The starting design was a 79-residue helical minibinder directed at a MarR family transcriptional regulator from Paenibacillaceae.

Target sequence: MELNHLITSKFREIKSVLSAYLTQILPAYGISPIMMYTLEYLRKHPDSIAVDIANEFGLTRGAVTQLLDKLEEQNLVVRKPHPNSRRSLSLQVTDQGNELVNAILDAYNKKIEKLFANYSADELASLKQLLEKLPL

Starting binder sequence: SEKERKKKVFKRIMDEKVKQKKKELLEENPNGDKEEINKKLYEFSYQLYLNLMSILGFGKQDEIELYEISLKIYEKYKQ

Predicted structure:
């Protein structure tokens, strides 16, 4: 078997493992995957409005309404007057929402650390450099 | 509609499987800690919800609604 095929098979295994990490972590925090993705997006994009969420995730207006209502119900997001528009509400992650995302990311990072536990710092640096050669 | 039919199937399977899982957990842990049993039931319900979304072809549009349904079913059967 050619070495490229063995490496590609390993990439598929890695993708499967990484995809599972979030669903293994989220039950403990009582949120769905789209709620987590939305919180991460809002932390990165201050002053986002509902239409930005709809566009980012490809959601209908009704689905965004349900999503934001659930996030607000759990005190993870609040809606405030937008600094640049009288007709729009700015979506902001609360302190509780930030704490929850940080806890989830910390748990995720611990799984990542365990995944690479057999690697030295030099090996990780070399692996990073080799992966950067891929035309992604 | 097809979506409403799939939701009815989702609700029926969730209810049947969560109910059965509770029975199994109680049989396996007849003097078991209430909190531990509820945690295992929640984790099962969460995974079942995700699996059924995939199997029945639901997407991101339906995620919150189905999550809410799964929580109500879990609450119905927790101790």
């Amino acid at each position: 078997m050619e070495l490229n095929h063995l490496i590609t098979s390993k990439f598929r295994e890695i993708k499967s493992v990484l995809s599972a990490y979030l669903t293994q972590i989220l039950p403990a925090y009582g949120i769905s995957p789209i709620m987590m993705y939305t919180l991460e997006y809002l932390r990165k994009h201050p002053d986002s409005i509902a239409v930005d969420i709809a566009n980012e995730f490809g959601l209908t207006r009704g689905a965004v309404t349900q999503l934001l209502d659930k996030l607000e119900e759990q005190n993870l997001v609040v809606r405030k007057p937008h600094p640049n528009s009288r007709r729009s509400l700015s979506l902001q992650v609360t302190d509780q929402g930030n704490e929850l995302v940080n806890a989830i990311l910390d748990a995720y990072n611990k799984k990542i650390e365990k995944l690479f536990a057999n690697y030295s710092a030099d090996e990780l640096a070399s692996l990073k450099q080799l992966l950067e050669k891929l035309p992604l | 509609s097809e979506k409403e039919r799939k939701k009815k199937v989702f609700k029926r399977i969730m209810d049947e499987k969560v109910k059965q899982k509770k029975k199994e957990l109680l049989e396996e842990n007849p003097n078991g800690d209430k909190e531990e049993i509820n945690k295992k039931l929640y984790e099962f319900s969460y995974q079942l919800y995700l699996n059924l979304m995939s199997i029945l072809g639901f997407g991101k549009q339906d995620e919150i609604e189905l999550y809410e349904i799964s929580l109500k079913i879990y609450e119905k059967y927790k101790q």

All structures here were modelled rather than measured, and every effect on binding is a prediction drawn from them.

The binder met the target with its second and third helices. From helix 2, Tyr42 and Tyr46 lay against target Pro27 and hydrogen-bonded to the target backbone, while Leu50 rested on target Thr23 and Pro33. From helix 3, Lys60 and Gln61 bonded to backbone in the target stretch from Phe57 to Thr60, and Glu63 bonded to target Ser32 and Ile34. Binder Ile64 sat among target Ile34, Met35, Gln66 and Leu67, binder Tyr67 covered the target loop from Gly30 to Ser32, and binder Glu68 formed a salt bridge with target Lys70.

Each mutant was made from the incumbent, the best binder design up to that point.

## Mutant 1: Tyr67 to Asn

In the computational screen, Tyr67 to Asn was predicted to weaken binding. The tyrosine had lain across target Gly30, Ile31 and Ser32, hydrogen-bonding to the backbone of Gly30 and Ile31. The mutant could not be placed reliably, but asparagine was probably too small to cover that loop. The starting design remained the incumbent.

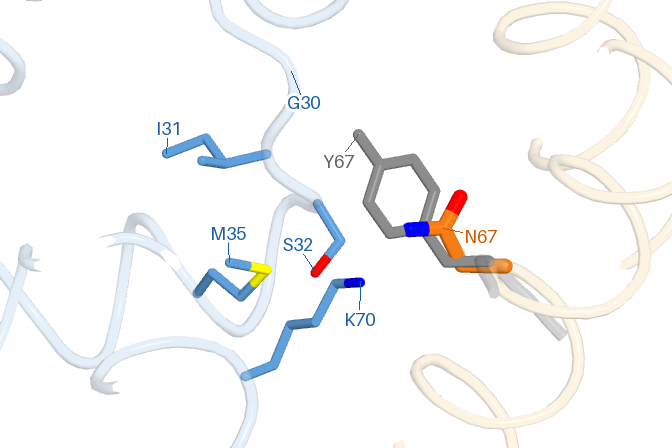
Tyr67 to Asn near target Gly30, Ile31 and Ser32, with the old side chain gray, the new one orange and target residues blue. Each close-up shows one of several predicted models, with close polar atoms joined by dashes; the description keeps to bonds found in a majority of the models.

## Mutant 2: Tyr46 to Lys

According to the prediction, the Tyr46 to Lys mutant bound far worse than the incumbent. In helix 2, the tyrosine had pressed against target Leu26, Pro27 and Ile31 and bonded to the Ile31 backbone. No dependable model of the complex emerged with lysine, whose flexible, charged chain presumably suited this nonpolar patch poorly. Tyr46 stayed.

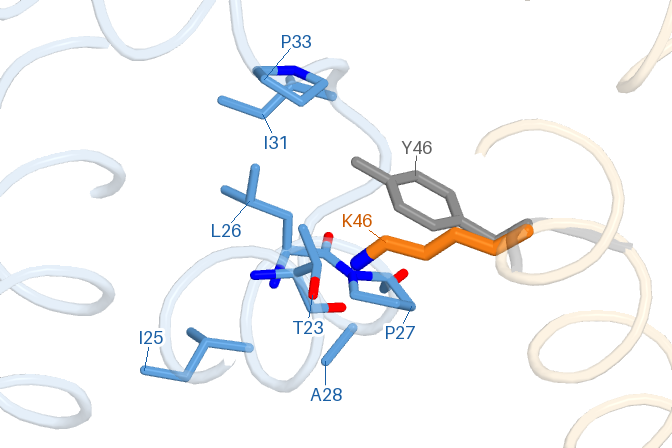
Tyr46 to Lys, overlaid on the earlier design's pose, with target Leu26, Pro27 and Ile31.

## Mutant 3: Ile64 to Leu

For predicted binding, Ile64 to Leu was about neutral. This helix 3 position kept target Met35, Gln66 and Leu67 as neighbours and exchanged Ile34 for Lys70. Elsewhere, binder Leu50 lost its packing with target Pro33, and binder Glu63 with target Ser32, while binder Glu68 no longer sat close to the like-charged target Glu73. Gains and losses may have cancelled, and the mutation was not kept.

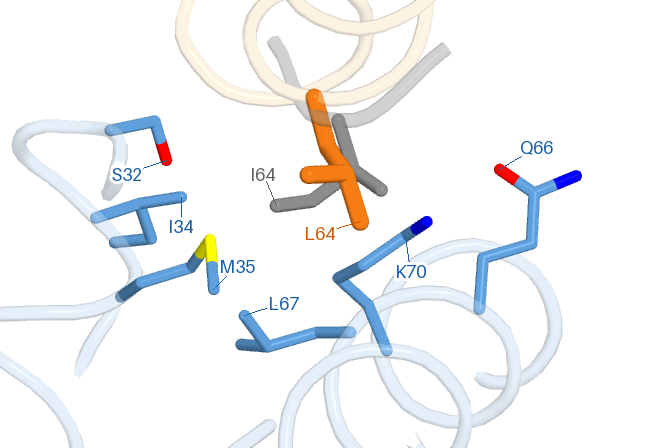
Ile64 to Leu among target Ile34, Met35, Gln66, Leu67 and Lys70.

## Mutant 4: Glu43 to Trp

Relative to the incumbent, Glu43 to Trp gave a much poorer predicted binder. The helix 2 glutamate had only grazed target Pro27, and the mutant's placement was uncertain, so the contacts did not explain the loss. A bulky indole may have crowded the neighbouring binder tyrosines. The mutation was dropped.

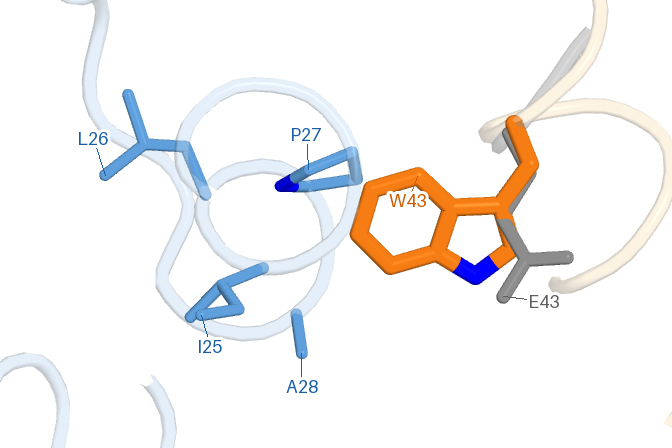
Glu43 to Trp, overlaid on the earlier design's pose, near target Pro27 and Ala28.

## Mutant 5: Tyr67 to Phe

Tyr67 to Phe appeared beneficial to modelled binding. Removing the hydroxyl cost the hydrogen bonds to the target backbone, but the ring still covered target Gly30, Ile31 and Ser32 and now also reached Met35 and Lys70. Together with the asparagine result, this suggested that the site valued an aromatic surface more than a polar group. This mutant became the incumbent.

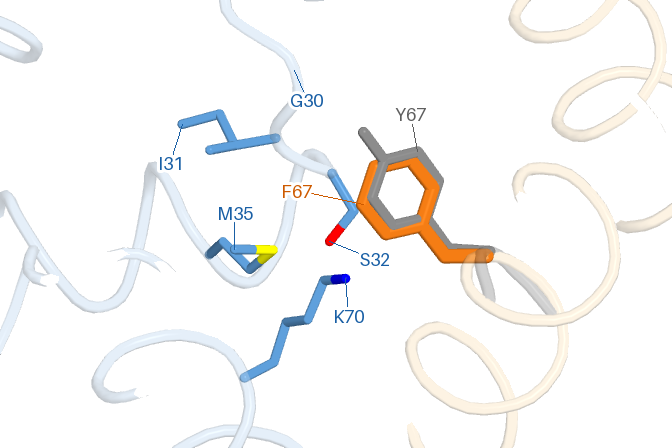
Tyr67 to Phe with target Gly30, Ile31, Ser32, Met35 and Lys70.

## Mutant 6: Gln61 to Glu

The Gln61 to Glu change was predicted to hurt binding. Early in helix 3, glutamine had bonded to the backbone of target Gly58 and to both backbone and side chain of Thr60. Glutamate held on to Thr60 but lost the Gly58 bond and the packing against target Leu59 and Ala63. A likely reason was that an amide can donate a hydrogen bond to a backbone carbonyl, which a carboxylate cannot. Gln61 stayed.

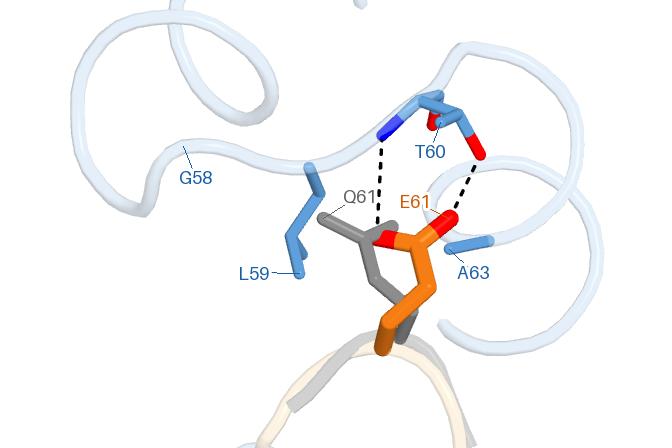
Gln61 to Glu beside target Gly58, Leu59, Thr60 and Ala63.

## Mutant 7: Gln47 to Arg

In the screen, Gln47 to Arg was predicted to leave binding essentially unchanged. This helix 2 position lay at the rim, where glutamine brushed target Thr23 and arginine brushed Gln24. The salt bridge from binder Glu68 to target Lys70 also disappeared, at no evident net cost. The incumbent stood.

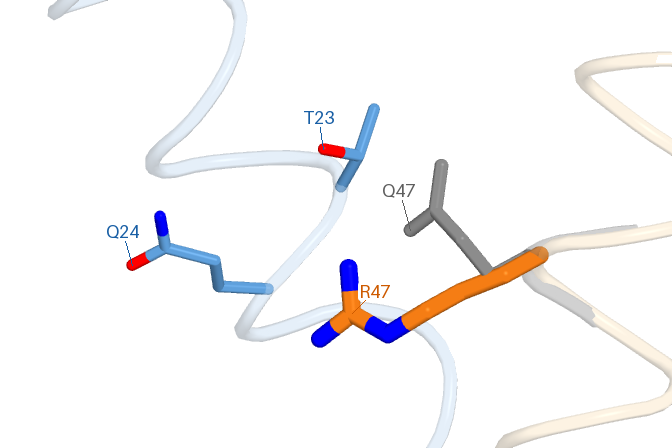
Gln47 to Arg near target Thr23 and Gln24.

## Mutant 8: Ile64 to Asp

By the prediction, the Ile64 to Asp mutant bound much worse than the incumbent. Isoleucine had by now been nestled among target Ile34, Met35, Gln66, Leu67 and Lys70. Aspartate gave no trustworthy bound arrangement, probably because burying a charge among largely nonpolar neighbours strips away its water with little in return. The mutation was discarded.

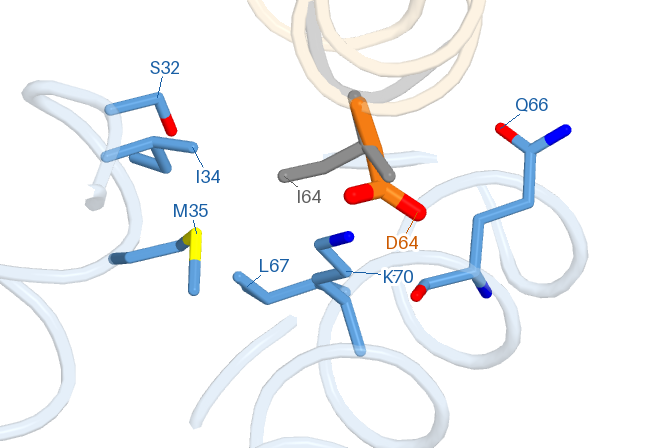
Ile64 to Asp, overlaid on the earlier design's pose, among target Ile34, Met35, Gln66 and Leu67.

## Mutant 9: Leu50 to Met

For computed binding, Leu50 to Met was roughly neutral. From helix 2, leucine had touched target Thr23 and Pro33, whereas methionine touched only Pro33. Binder Gln61 also stopped packing against target Thr60. A flexible nonpolar chain of similar size seemed an adequate substitute, but it offered no advantage and Leu50 remained.

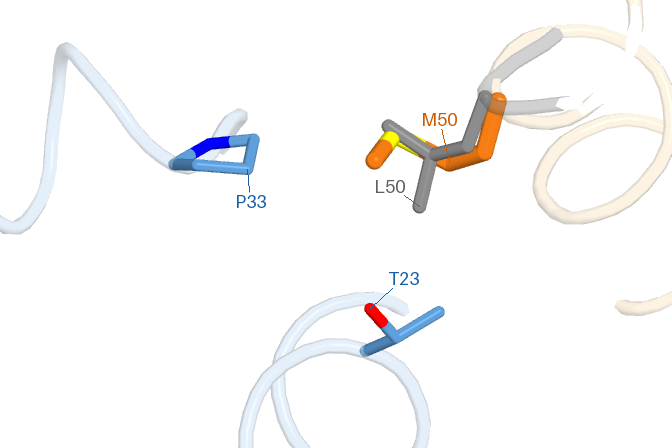
Leu50 to Met with target Thr23 and Pro33.

## Mutant 10: Glu68 to Asp

Compared with the incumbent, Glu68 to Asp made a better predicted binder. The helix 3 glutamate had paired with target Lys70 but also lay near the negatively charged target Glu73. Aspartate, shorter by a methylene, kept the salt bridge and packing with Lys70 without that close approach, so reduced repulsion was the likely gain. The new incumbent carried Phe67 and Asp68.

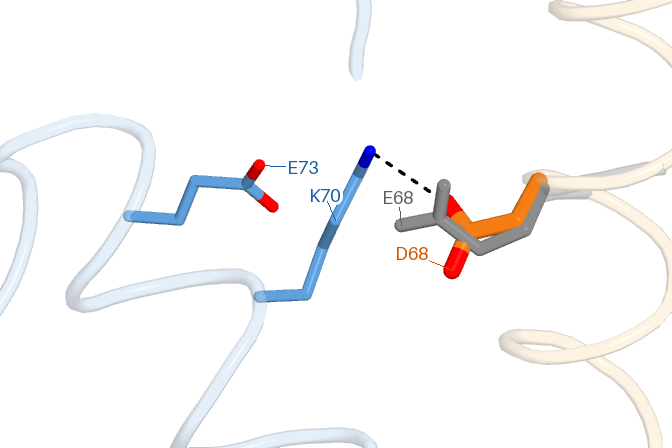
Glu68 to Asp with target Lys70 and Glu73.

## Mutant 11: Gln61 to Glu

Gln61 to Glu, now on the Asp68 background, again appeared detrimental to predicted binding. Glutamate bonded to target Thr60 and lay against Thr60 and Ala63, but the Gly58 backbone bond was missing once more. Both this residue and binder Lys60 lost touch with target Leu59. The repeat supported the need for a side-chain donor here, and the incumbent was unchanged.

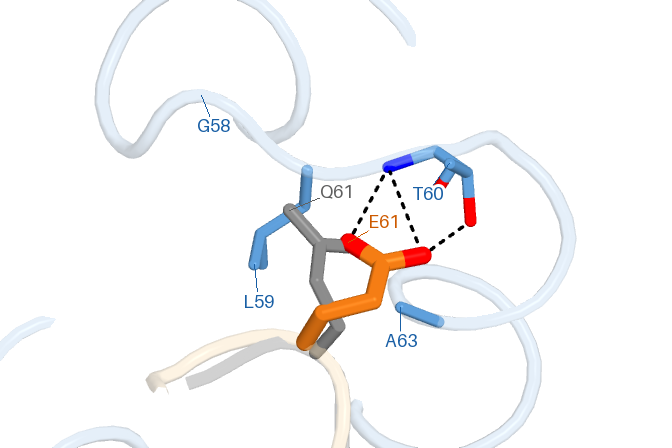
Gln61 to Glu with target Gly58, Leu59, Thr60 and Ala63.

## Mutant 12: Asp68 to Tyr

The Asp68 to Tyr change hurt modelled binding. Tyrosine still leaned on target Lys70 and found a hydrogen bond to target Gln74, but it could not form the salt bridge. Binder Phe67 also lost contact with target Met35 and Lys70. The missing charge, the disturbed neighbour or both may have outweighed the new bond. Asp68 was retained.

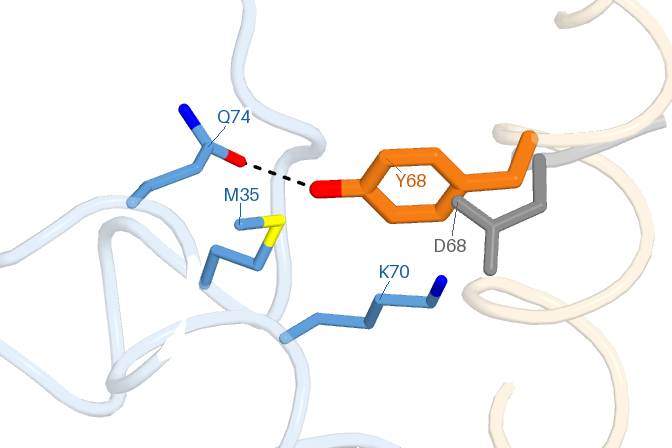
Asp68 to Tyr with target Met35, Lys70 and Gln74.

## Mutant 13: Ile64 to Pro

In the screen, Ile64 to Pro was predicted to weaken binding greatly. No reliable complex was obtained. Proline lacks the backbone amide hydrogen that a helix uses, so it may have distorted helix 3 as well as giving up the isoleucine's fit against target Ile34, Met35 and Leu67. Ile64 stayed.

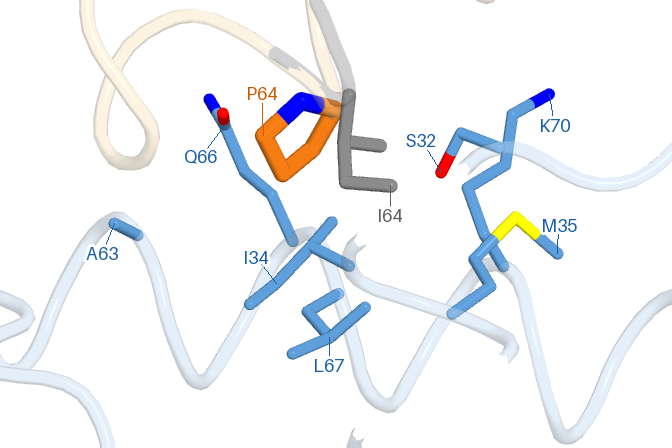
Ile64 to Pro, overlaid on the earlier design's pose, among target Ile34, Met35, Gln66 and Leu67.

## Mutant 14: Leu50 to Phe

According to the prediction, the Leu50 to Phe mutant bound worse than the incumbent. Phenylalanine met target Thr23 and Pro33 just as leucine had, so the contacts offered no explanation. Since methionine had been tolerated, the wider, rigid ring may simply have fitted less comfortably. The mutation was not carried forward.

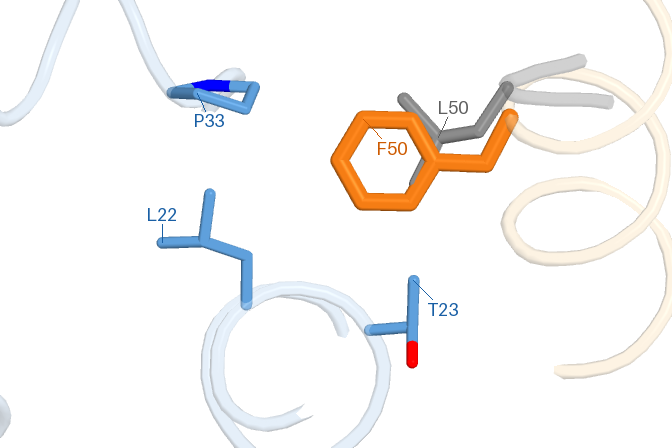
Leu50 to Phe with target Leu22, Thr23 and Pro33.

## Mutant 15: Gln61 to Ala

For predicted binding, Gln61 to Ala was strongly detrimental. Alanine lost the hydrogen bonds to target Gly58 and Thr60 and only skimmed Leu59 and Ala63. Next door, binder Lys60 gave up its bond to the target Phe57 backbone and its contact with Leu59, touching target Ile34 instead. Glutamine therefore seemed to anchor this end of helix 3, a job that glutamate had done only in part. Gln61 was kept.

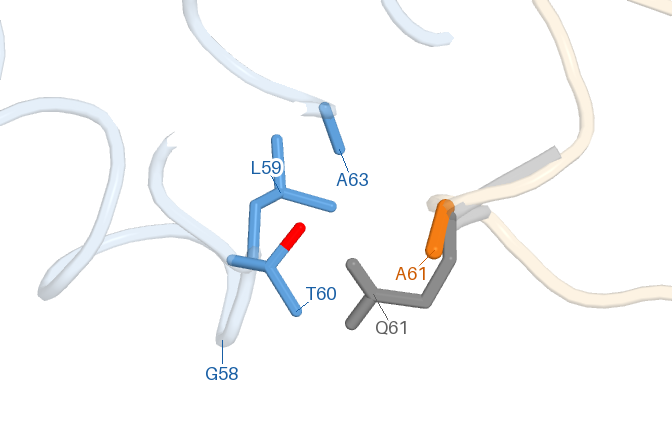
Gln61 to Ala near target Gly58, Leu59, Thr60 and Ala63.

## Mutant 16: Tyr49 to Trp

Relative to the incumbent, Tyr49 to Trp made a far better predicted binder. The helix 2 tyrosine had scarcely reached target Ser32, whereas tryptophan settled against both Ser32 and Pro33. Aromatic faces stack well on proline rings, and the larger indole probably filled space that tyrosine had left open. Trp49 joined Phe67 and Asp68 in the incumbent.

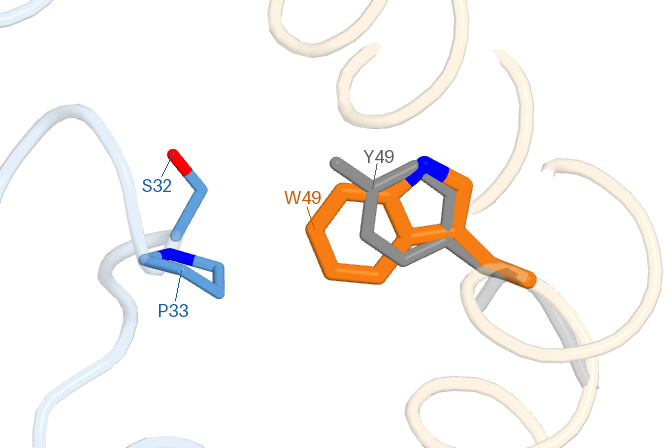
Tyr49 to Trp with target Ser32 and Pro33.

## Mutant 17: Glu63 to Ser

Glu63 to Ser appeared highly detrimental to computed binding. From helix 3, glutamate had bonded to target Ser32 and the Ile34 backbone, near the start of a target helix where exposed backbone amides favor a carboxylate. Serine hardly reached either residue, and binder Phe67 lost contact with target Lys70. Both length and charge may have mattered. Glu63 stayed.

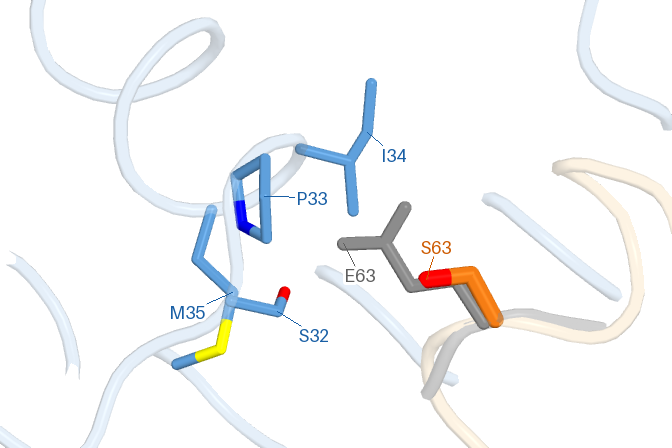
Glu63 to Ser with target Ser32, Pro33, Ile34 and Met35.

## Mutant 18: Leu71 to His

The Leu71 to His change was about neutral for predicted binding. Further along helix 3, leucine had made only glancing contact with target Lys70, and histidine made no consistent contact with the target. The position apparently lay outside the working interface, and the incumbent stood.

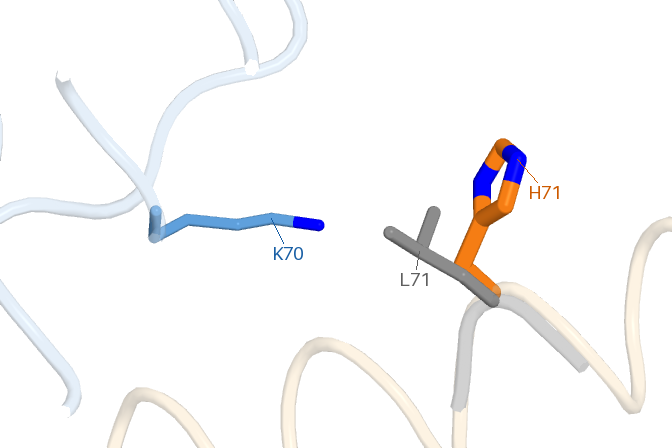
Leu71 to His near target Lys70.

## Mutant 19: Ile64 to Leu

In the screen, Ile64 to Leu, now alongside Trp49, Phe67 and Asp68, was predicted to weaken binding. Leucine kept target Ile34, Met35 and Leu67 but lost Gln66 and Lys70. Binder Phe67 parted from target Met35 and Lys70, and binder Lys60 from target Leu59, although binder Glu63 gained contact with target Pro33. The same mutation had been neutral in the starting design, so the isoleucine's shape may have mattered more once Phe67 shared its target neighbours. Ile64 was retained.

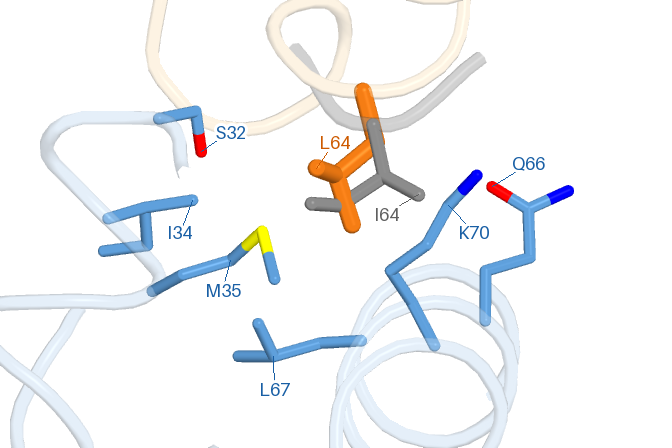
Ile64 to Leu with target Ile34, Met35, Gln66, Leu67 and Lys70.

## The final design and what the target favored

The best design overall was mutant 16, which combined Tyr49 to Trp, Tyr67 to Phe and Glu68 to Asp. It was predicted to bind far better than the starting design, and its interface was modelled with confidence.

Final binder sequence: SEKERKKKVFKRIMDEKVKQKKKELLEENPNGDKEEINKKLYEFSYQLWLNLMSILGFGKQDEIELFDISLKIYEKYKQ

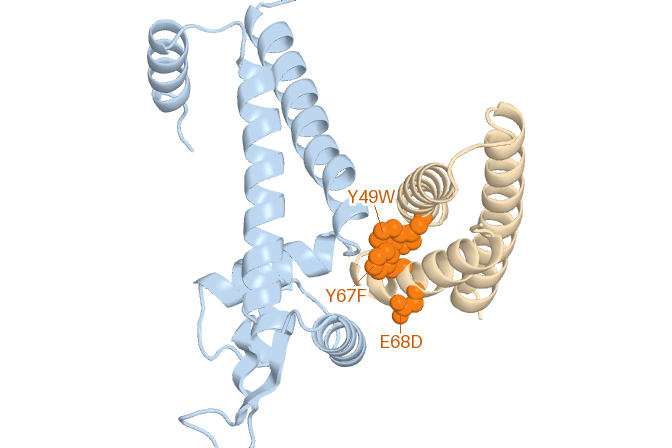
The final complex, with the target pale blue, the binder pale orange and the side chains that differ from the start as orange spheres.

On binder helix 2, the predictions favored aromatic and nonpolar side chains against the target stretch from Thr23 to Pro33. These were Tyr46 on target Leu26, Pro27 and Ile31, tryptophan at 49 on Ser32 and Pro33, and leucine or methionine at 50. On helix 3, they favored isoleucine at 64 among target Ile34, Met35 and Leu67, and phenylalanine at 67 across the target's Gly30 to Ser32 loop.

The favored polar residues were specific. Binder Gln61 supplied an amide for target Gly58 and Thr60, Glu63 a long acid for target Ser32 and Ile34, and Asp68 a short acid that reached target Lys70 while staying clear of Glu73. Binder Tyr42 and Lys60 also bonded to the target backbone but were never varied, and the mutations tried at 47 and 71 made little difference.

The predictions argued most strongly against lysine at binder position 46, aspartate or proline at 64, short side chains at 61 and 63, and tryptophan at 43. They also disfavored phenylalanine at 50, glutamate at 61, asparagine at 67, tyrosine at 68 and, in the final background, leucine at 64.